# Minibinder mutations against UPF0102 protein DBX62_10245

The target was the bacterial UPF0102 protein DBX62_10245.

Target sequence: MNNIERGKRGEYAALEYLLKQGYVYRDRNFRAAKCEIDLIVMDGDTLVFVEVKARHGSEYGTGREAVTAAKQRNIIKAAQIYAVNTGLIDNFIRFDVIEVDLDTLQVEHIIDAFRLN

Starting minibinder: DDSVIVPIEIDGKEYAVLLINPEEAAATKSDKELEEIFEEQLREQMKNEEKIRSGAKQAVAILRQ

The two are predicted to dock like this:
């Protein structure tokens, strides 16, 4: 049982963190517009699209590499497609980054890491 | 508090539910009580009541393994 959970430890650590904070799970690994959104959750009425960055050995450097402008544009396009597909077009949206240290499973949650317009 | 993600699959789509203090919950709660906890979370993820009930039962089965 735990082998599948271990194989996806970074995403599961991020999701566990979000659910404990009171976010509601919507989807994961959503593909649209040649882009994949790692996690999609609700923070109240706000639809939150989450990029998960999982790294071993955080002591060797930060996992704070910025999401490139090109990737941001693709994520925004995929998020808009998701909102249309699910009927959540009137919700506020937010784009977060979660960094996971795979050795400690500690999580850094960067709220509102980039913005639409 | 300790917690666990219980991944489930319904009709080829993955869902996830959370259980806080899973060792204590497993020791003190009936299957029905656990199903209700998971059903509440699944209702925020989907509308189909049959899928909600079966997903919750799946989650309990995974937890009890």
């Amino acid at each position: 049982m735990n082998n599948i959970e271990r194989g996806k430890r970074g995403e599961y650590a991020a999701l566990e963190y979000l659910l404990k904070q009171g976010y509601v799970y919507r989807d994961r690994n959503f593909r649209a517009a040649k882009c994949e959104i790692d996690l999609i959750v609700m923070d109240g009425d706000t639809l939150v699209f989450v990029e998960v960055k999982a790294r071993h050995g955080s002591e060797y450097g930060t996992g704070r590499e910025a999401v490139t402008a090109a990737k941001q544009r693709n994520i925004i396009k995929a998020a808009q497609i998701y909102a249309v597909n699910t009927g959540l077009i009137d919700n506020f949206i937010r784009f977060d980054v979660i960094e996971v240290d795979l050795d400690t499973l500690q999580v850094e949650h960067i709220i509102d890491a980039f913005r639409l317009n | 508090d300790d917690s666990v993600i219980v991944p489930i699959e319904i009709d080829g789509k993955e869902y996830a539910v959370l259980l806080i203090n899973p060792e204590e919950a497993a020791a003190t709660k009936s299957d029905k009580e656990l199903e209700e906890i998971f059903e509440e979370q699944l209702r925020e993820q989907m509308k189909n009541e049959e899928k909600i009930r079966s997903g919750a039962k799946q989650a309990v089965a995974i937890l009890r393994q």

All structures and binding effects here were computed, not measured, and would need checking by experiment.

## The two strands and helix 2

One would expect the V4G design to bind far more weakly than the starting binder, which served as the first reference. Binder V4, on strand 1, had only grazed target E5 and E16, yet the glycine version could not be placed reliably on the target. Such light contacts did not explain the loss. Valine favors strand geometry while glycine is very flexible, so the mutation may have loosened the strand itself.

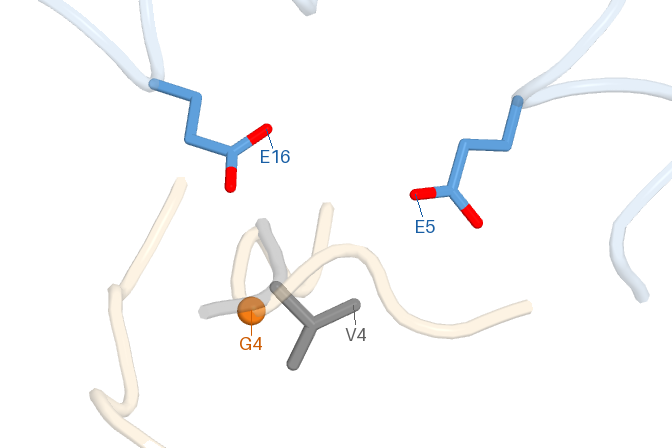
V4G overlaid on the reference pose near target E5 and E16, with the old side chain in gray, the new one in orange and target residues in blue. Only one of the repeated predictions is pictured each time, with dashes for its possible hydrogen bonds; some don't hold up in repeat predictions, and the text doesn't count them.

The read on S3T+L18M+Q45N was a large predicted loss in affinity. In the reference, binder S3 hydrogen-bonded to target E16 and rested against target K20. Binder L18, on strand 2, lay against target L19 and K20, and binder Q45, on helix 2, met target Y25. Each swap was chemically mild, but together they left no dependable model of the complex, and no single one could be blamed.

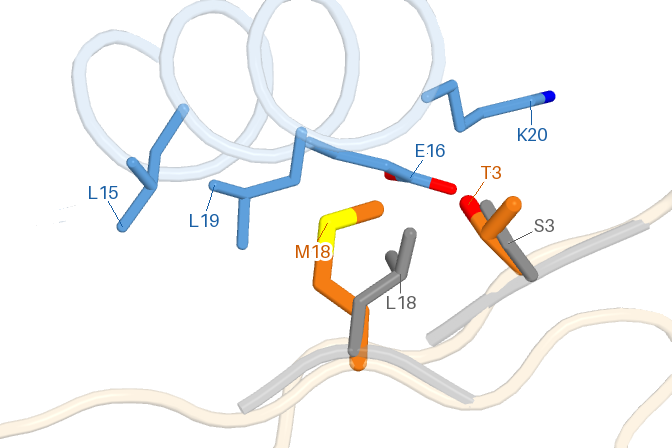
L18M and S3T overlaid on the reference pose, with target L15, E16, L19 and K20.

With K13R+E14I+E44G, the binder was predicted to hold the target far less firmly. On strand 2, binder K13 and E14 had formed salt bridges with target D27 and R28 respectively, and E14 also had a backbone hydrogen bond to target Y25. Binder E44, on helix 2, had leaned on target V24. Isoleucine cannot pair with arginine, which may have contributed, but the new complex was too uncertain to inspect.

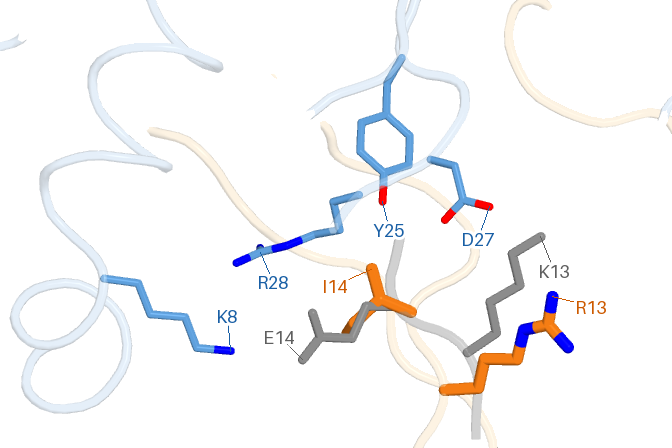
E14I and K13R overlaid on the reference pose, with target K8, Y25, D27 and R28.

The binder with A16Y was predicted to outbind the reference by a wide margin. Binder A16, on strand 2, had reached only target Y25, whereas the tyrosine lay against target L15, Y25 and R28. Its ring probably filled space that a methyl group left open, among aliphatic, aromatic and cationic groups that all suit an aromatic partner. Elsewhere, binder I20 gained contact with target K20, and binder E14 lost its backbone hydrogen bond to target Y25. The A16Y design became the reference.

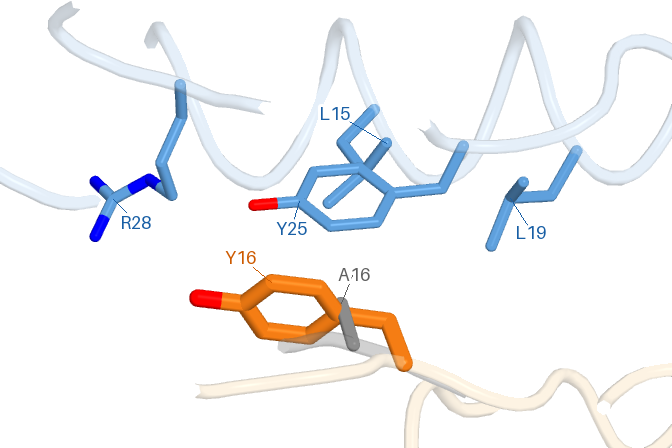
A16Y with target L15, L19, Y25 and R28.

## Strand 1 and the helix around target Y12

I5V+P7F+E44L came out as a probable large impairment of modelled binding. On strand 1, binder I5 had nestled against target Y12, L15 and E16, while binder P7 only brushed Y12. Binder E44 had covered target V24. No trustworthy pose emerged, so the effects of the shorter valine, the bulky ring and the lost charge could not be separated.

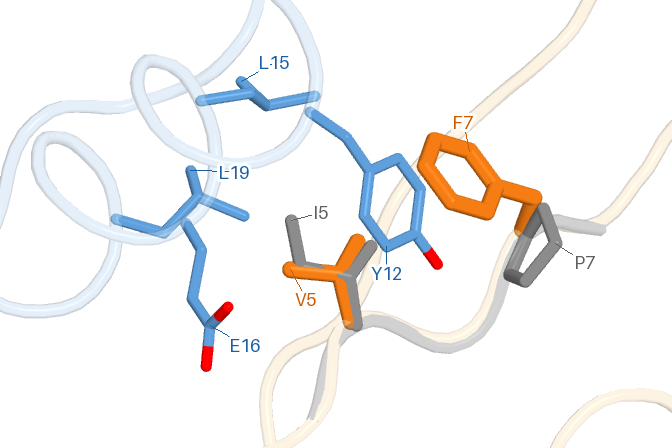
I5V and P7F overlaid on the reference pose, with target Y12, L15, E16 and L19.

When P7F was introduced alone, the predicted complex was far weaker. The proline had made only glancing contact with target Y12, and the phenylalanine design found no convincing binding position. With so little contact to lose, crowding was a plausible cause: there may have been no room for another ring in a binder that already carried Y16.

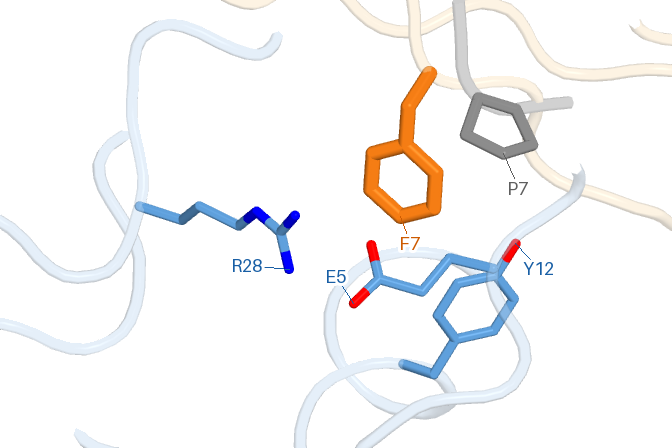
P7F with target E5, Y12 and R28.

One would expect I5Q+K13Y+E44N to bind much more weakly than the reference. Binder I5 had supplied a nonpolar surface to target Y12, L15 and E16, binder K13 had skimmed target R26, and binder E44 had rested on target V24. The new design could not be positioned with confidence. A polar amide may have suited the greasy surroundings of position 5 poorly, though I5Q was not tested alone.

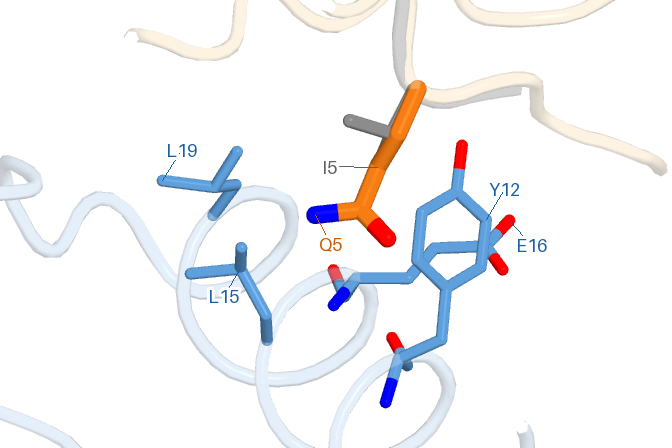
I5Q overlaid on the reference pose, with target Y12, L15, E16 and L19.

## Polar residues around the site

The read on E14L was a predicted loss in affinity. Binder E14 had formed a salt bridge with target R28, which leucine could not keep. L14 made a backbone hydrogen bond to target Y25 instead, and binder K13 regained its salt bridge with target D27. These gains apparently did not compensate, suggesting that a negative charge beside target R28 was worth more.

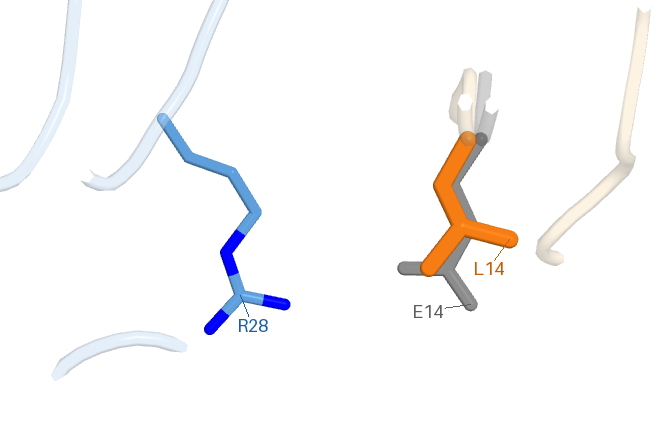
E14L with target R28.

With Q45R, the modelled binder held the target much less firmly. Binder Q45 had lain against target Y25, and the arginine design yielded no reliable complex. One possible reason was that it brought a long, positively charged side chain close to target R26.

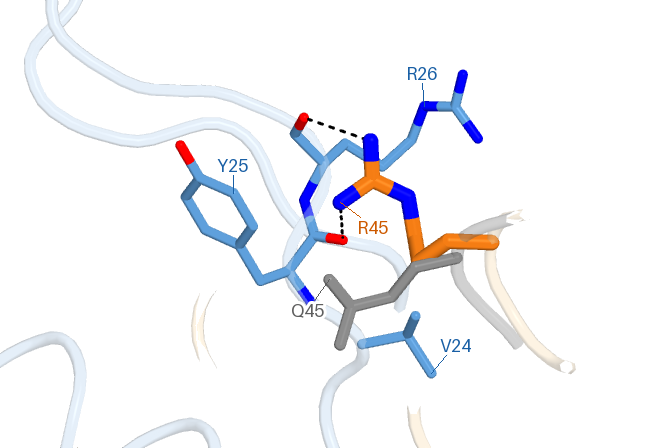
Q45R with target V24, Y25 and R26.

The binder with S3Y fell far short of the reference in predicted binding. Binder S3 had hydrogen-bonded to target E16 while tucked against target K20. With tyrosine there, the binder's placement was uncertain. Tyrosine also carries a hydroxyl, but at the far end of a large ring, so it probably could not reproduce serine's close fit to the helix.

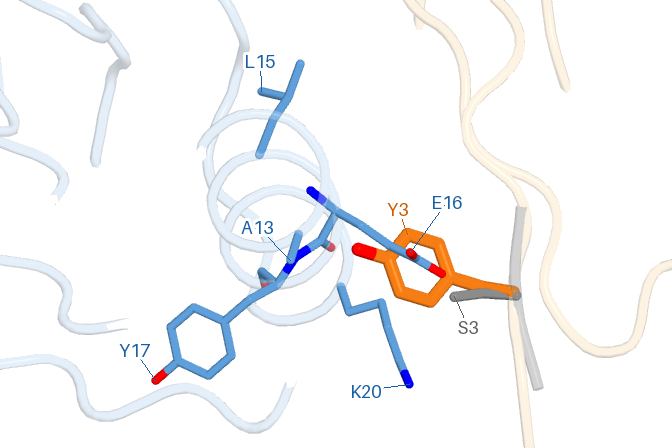
S3Y overlaid on the reference pose, with target A13, L15, E16, Y17 and K20.

## The surface around target L15 and Y25

I5V+P7F+Y16A came out as a probable large improvement in modelled binding. Binder F7 now lay against target Y12, L15, Y25 and R28, where proline had only brushed Y12. It thereby took over the surface that binder Y16 had occupied, while the restored A16 touched just target Y25. Binder V5 kept contact with target Y12 and E16, exchanged L15 for L19, and added a backbone hydrogen bond to Y12. Binder E14 gained a hydrogen bond to target Y25, and binder S3 drew away from target K20.

P7F had fared badly in both designs that retained Y16, one of which also included I5V. The likeliest reading was that the two rings competed for one patch, and that alanine made room for F7. The share due to I5V was not isolated. This design became the reference, differing from the start only by I5V+P7F.

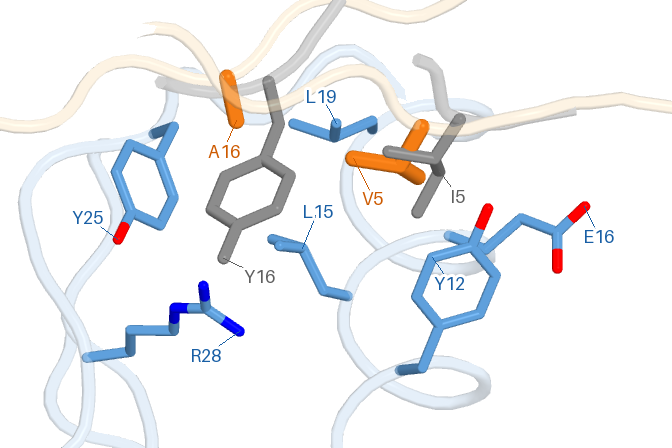
I5V and Y16A with target Y12, L15, E16, L19, Y25 and R28.

When A16T+I20L+E44L was introduced, the computed complex was weaker. Binder T16 still met target Y25, but binder F7 lost its contact with that ring. On strand 2, binder L20 only grazed target K20, against which the isoleucine had packed, while binder L44 stayed on target V24. Either the branched threonine beside F7 or the looser fit at position 20 could have been responsible.

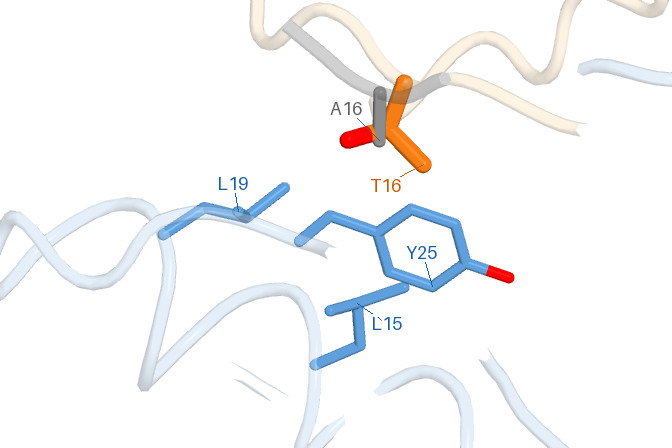
A16T with target L15, L19 and Y25.

One would expect E14D+Y15W+E44F to bind about as tightly as the reference. Binder D14 kept the hydrogen bond to target Y25 and the salt bridge with target R28, although it sat near the like charge of target D27. Binder W15 stayed peripheral, as the tyrosine had been, and binder F44 remained on target V24. Binder S3 gained contact with target K20, and binder K13 with target D27 and the R26 backbone. Meanwhile binder F7 and I20 lost their packing against target Y25 and K20 respectively. Gains and losses seemed to cancel, and the mutations were not kept.

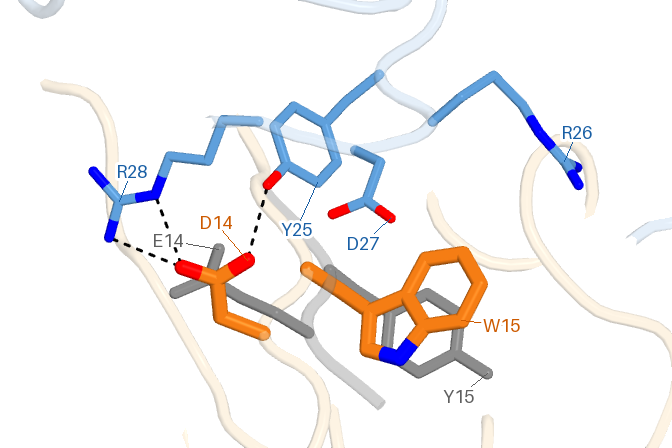
E14D and Y15W with target Y25, R26, D27 and R28.

The read on S3N+A16L+L18I was a steep drop in predicted affinity. In the reference, binder S3 hydrogen-bonded to target E16, binder A16 sat against target Y25, and binder L18 covered target L19 and K20. No credible pose remained after the changes. Leucine at position 16 may have crowded binder F7, but the other two mutations could also have hurt.

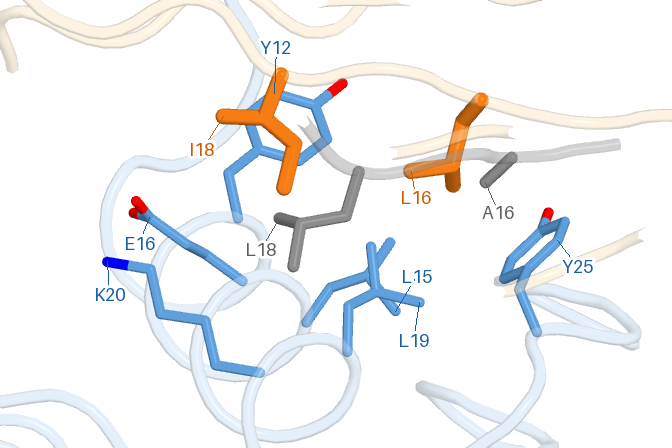
A16L and L18I with target Y12, L15, E16, L19, K20 and Y25.

## Contacts from helix 2 and strand 1

With E44G, the binder was predicted to hold the target about as firmly as before. Binder E44 had rested on target V24, and glycine scarcely reached it, so that contact appeared to contribute little. This hinted that the earlier losses involving position 44 came from the accompanying mutations. The reference kept E44.

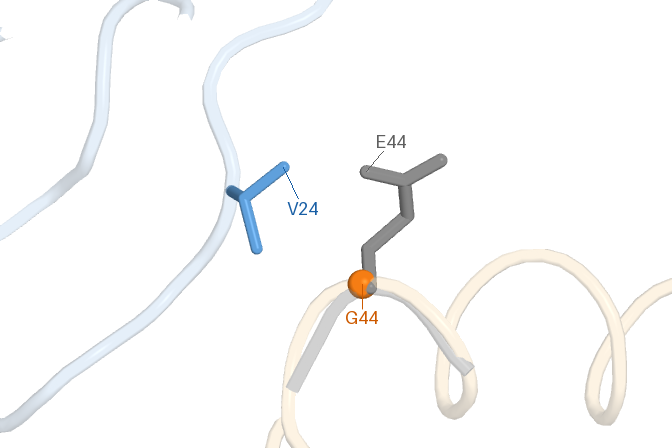
E44G with target V24.

The binder with V4R roughly matched the reference in predicted binding, and was not carried forward. Like the valine, binder R4 made only faint contact with target Y12 and E16. Alongside V4G, which was tested in the starting binder, this suggested that position 4 needed a side chain to support the strand more than to touch the target.

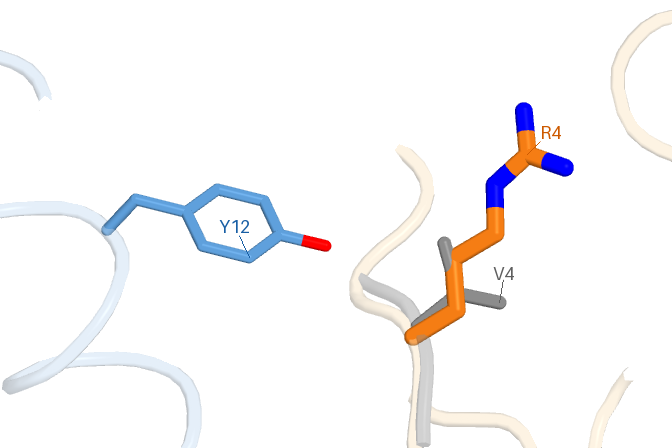
V4R with target Y12.

## Strand 2 and its neighbors

E14R+L18N+I20T came out as a probable large impairment of computed affinity. Binder E14 had bonded with target Y25 and R28, binder L18 had packed against target L19 and K20, and binder I20 against that same lysine. The new complex could not be modelled reliably. Reversing the charge beside target R28 and making two nonpolar contacts polar were both plausible causes.

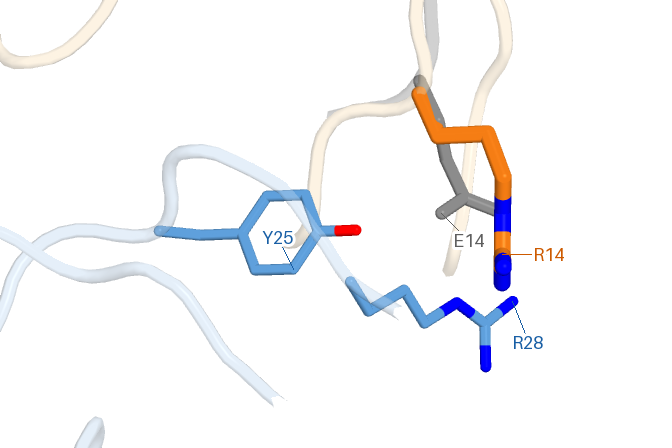
E14R overlaid on the reference pose, with target Y25 and R28.

When A16I was introduced, the modelled complex was much weaker. The isoleucine reached target L15 as well as Y25, but the whole binder shifted. Binder V5 lost its backbone hydrogen bond to target Y12 and its packing against target E16 and L19. New contacts from binder D2, S3 and V4 to target R6, G7 and I4 respectively did not make up the difference. This single mutation supported the idea that, with F7 present, bulk at position 16 pushed strand 1 out of place.

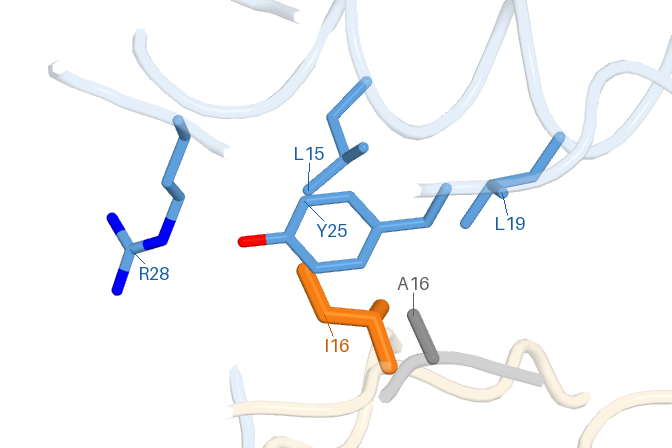
A16I with target L15, L19, Y25 and R28.

One would expect E14T+I20K+Q45Y to bind far more weakly than the reference. Binder T14 lost both the salt bridge with target R28 and the hydrogen bond to target Y25. The lysine at binder position 20 made no lasting contact, perhaps repelled by the target's own K20, against which the isoleucine had lain. Binder Y45 packed against target V24 and Y25 and hydrogen-bonded to the Y25 backbone, where glutamine had made only light contact. The losses on strand 2 seemed to outweigh that gain, though none of the mutations was isolated.

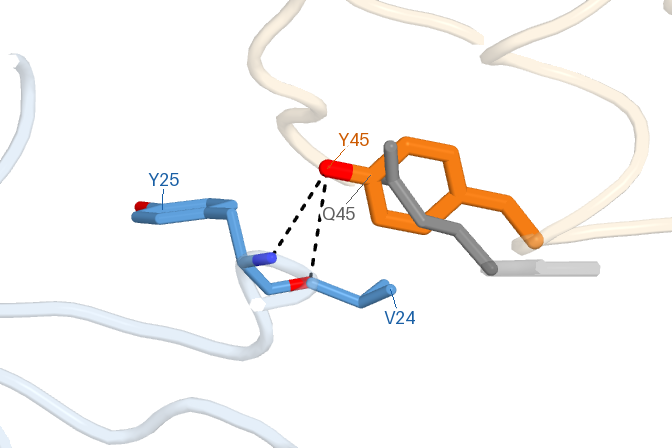
Q45Y with target V24 and Y25.

## The whole interface

The best design overall came from I5V+P7F+Y16A, a net change of I5V+P7F, and was predicted to bind far better than the start, with a confidently modelled interface.

Final sequence: DDSVVVFIEIDGKEYAVLLINPEEAAATKSDKELEEIFEEQLREQMKNEEKIRSGAKQAVAILRQ

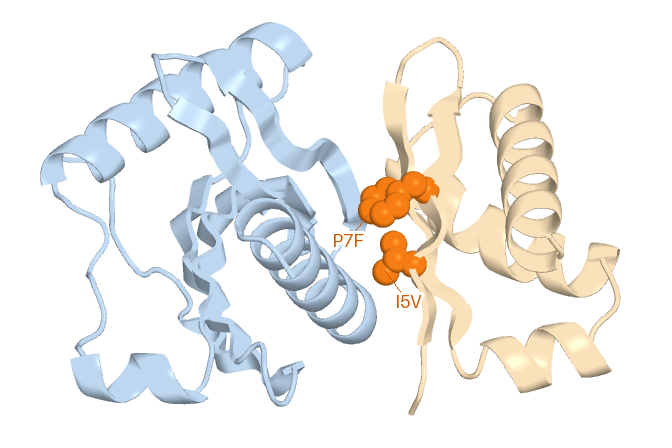
The final complex, with the target in pale blue, the binder in pale orange and the side chains that differ from the start as orange spheres.

The predictions favored one aromatic ring on the patch formed by target L15, Y25 and R28. Tyrosine at binder position 16 could supply it, but the best arrangement used F7, which also reached target Y12, together with a small alanine at 16. Along the target helix, they favored nonpolar side chains at binder positions 5, 18 and 20, covering target Y12, L19 and the carbon chains of E16 and K20. The preferred polar contacts were a small hydrogen-bonding serine at binder position 3 for target E16, and an acidic residue at binder position 14 for target R28 and Y25. Binder position 44 tolerated glycine, and position 4 tolerated arginine.

The predictions argued against combining F7 with a bulky residue at binder position 16, and against removing the negative charge at 14. They also disfavored glycine at 4, tyrosine at 3 and arginine at 45. Polar replacements at 5, 18 and 20 looked best avoided too, although that evidence came only from combined mutations.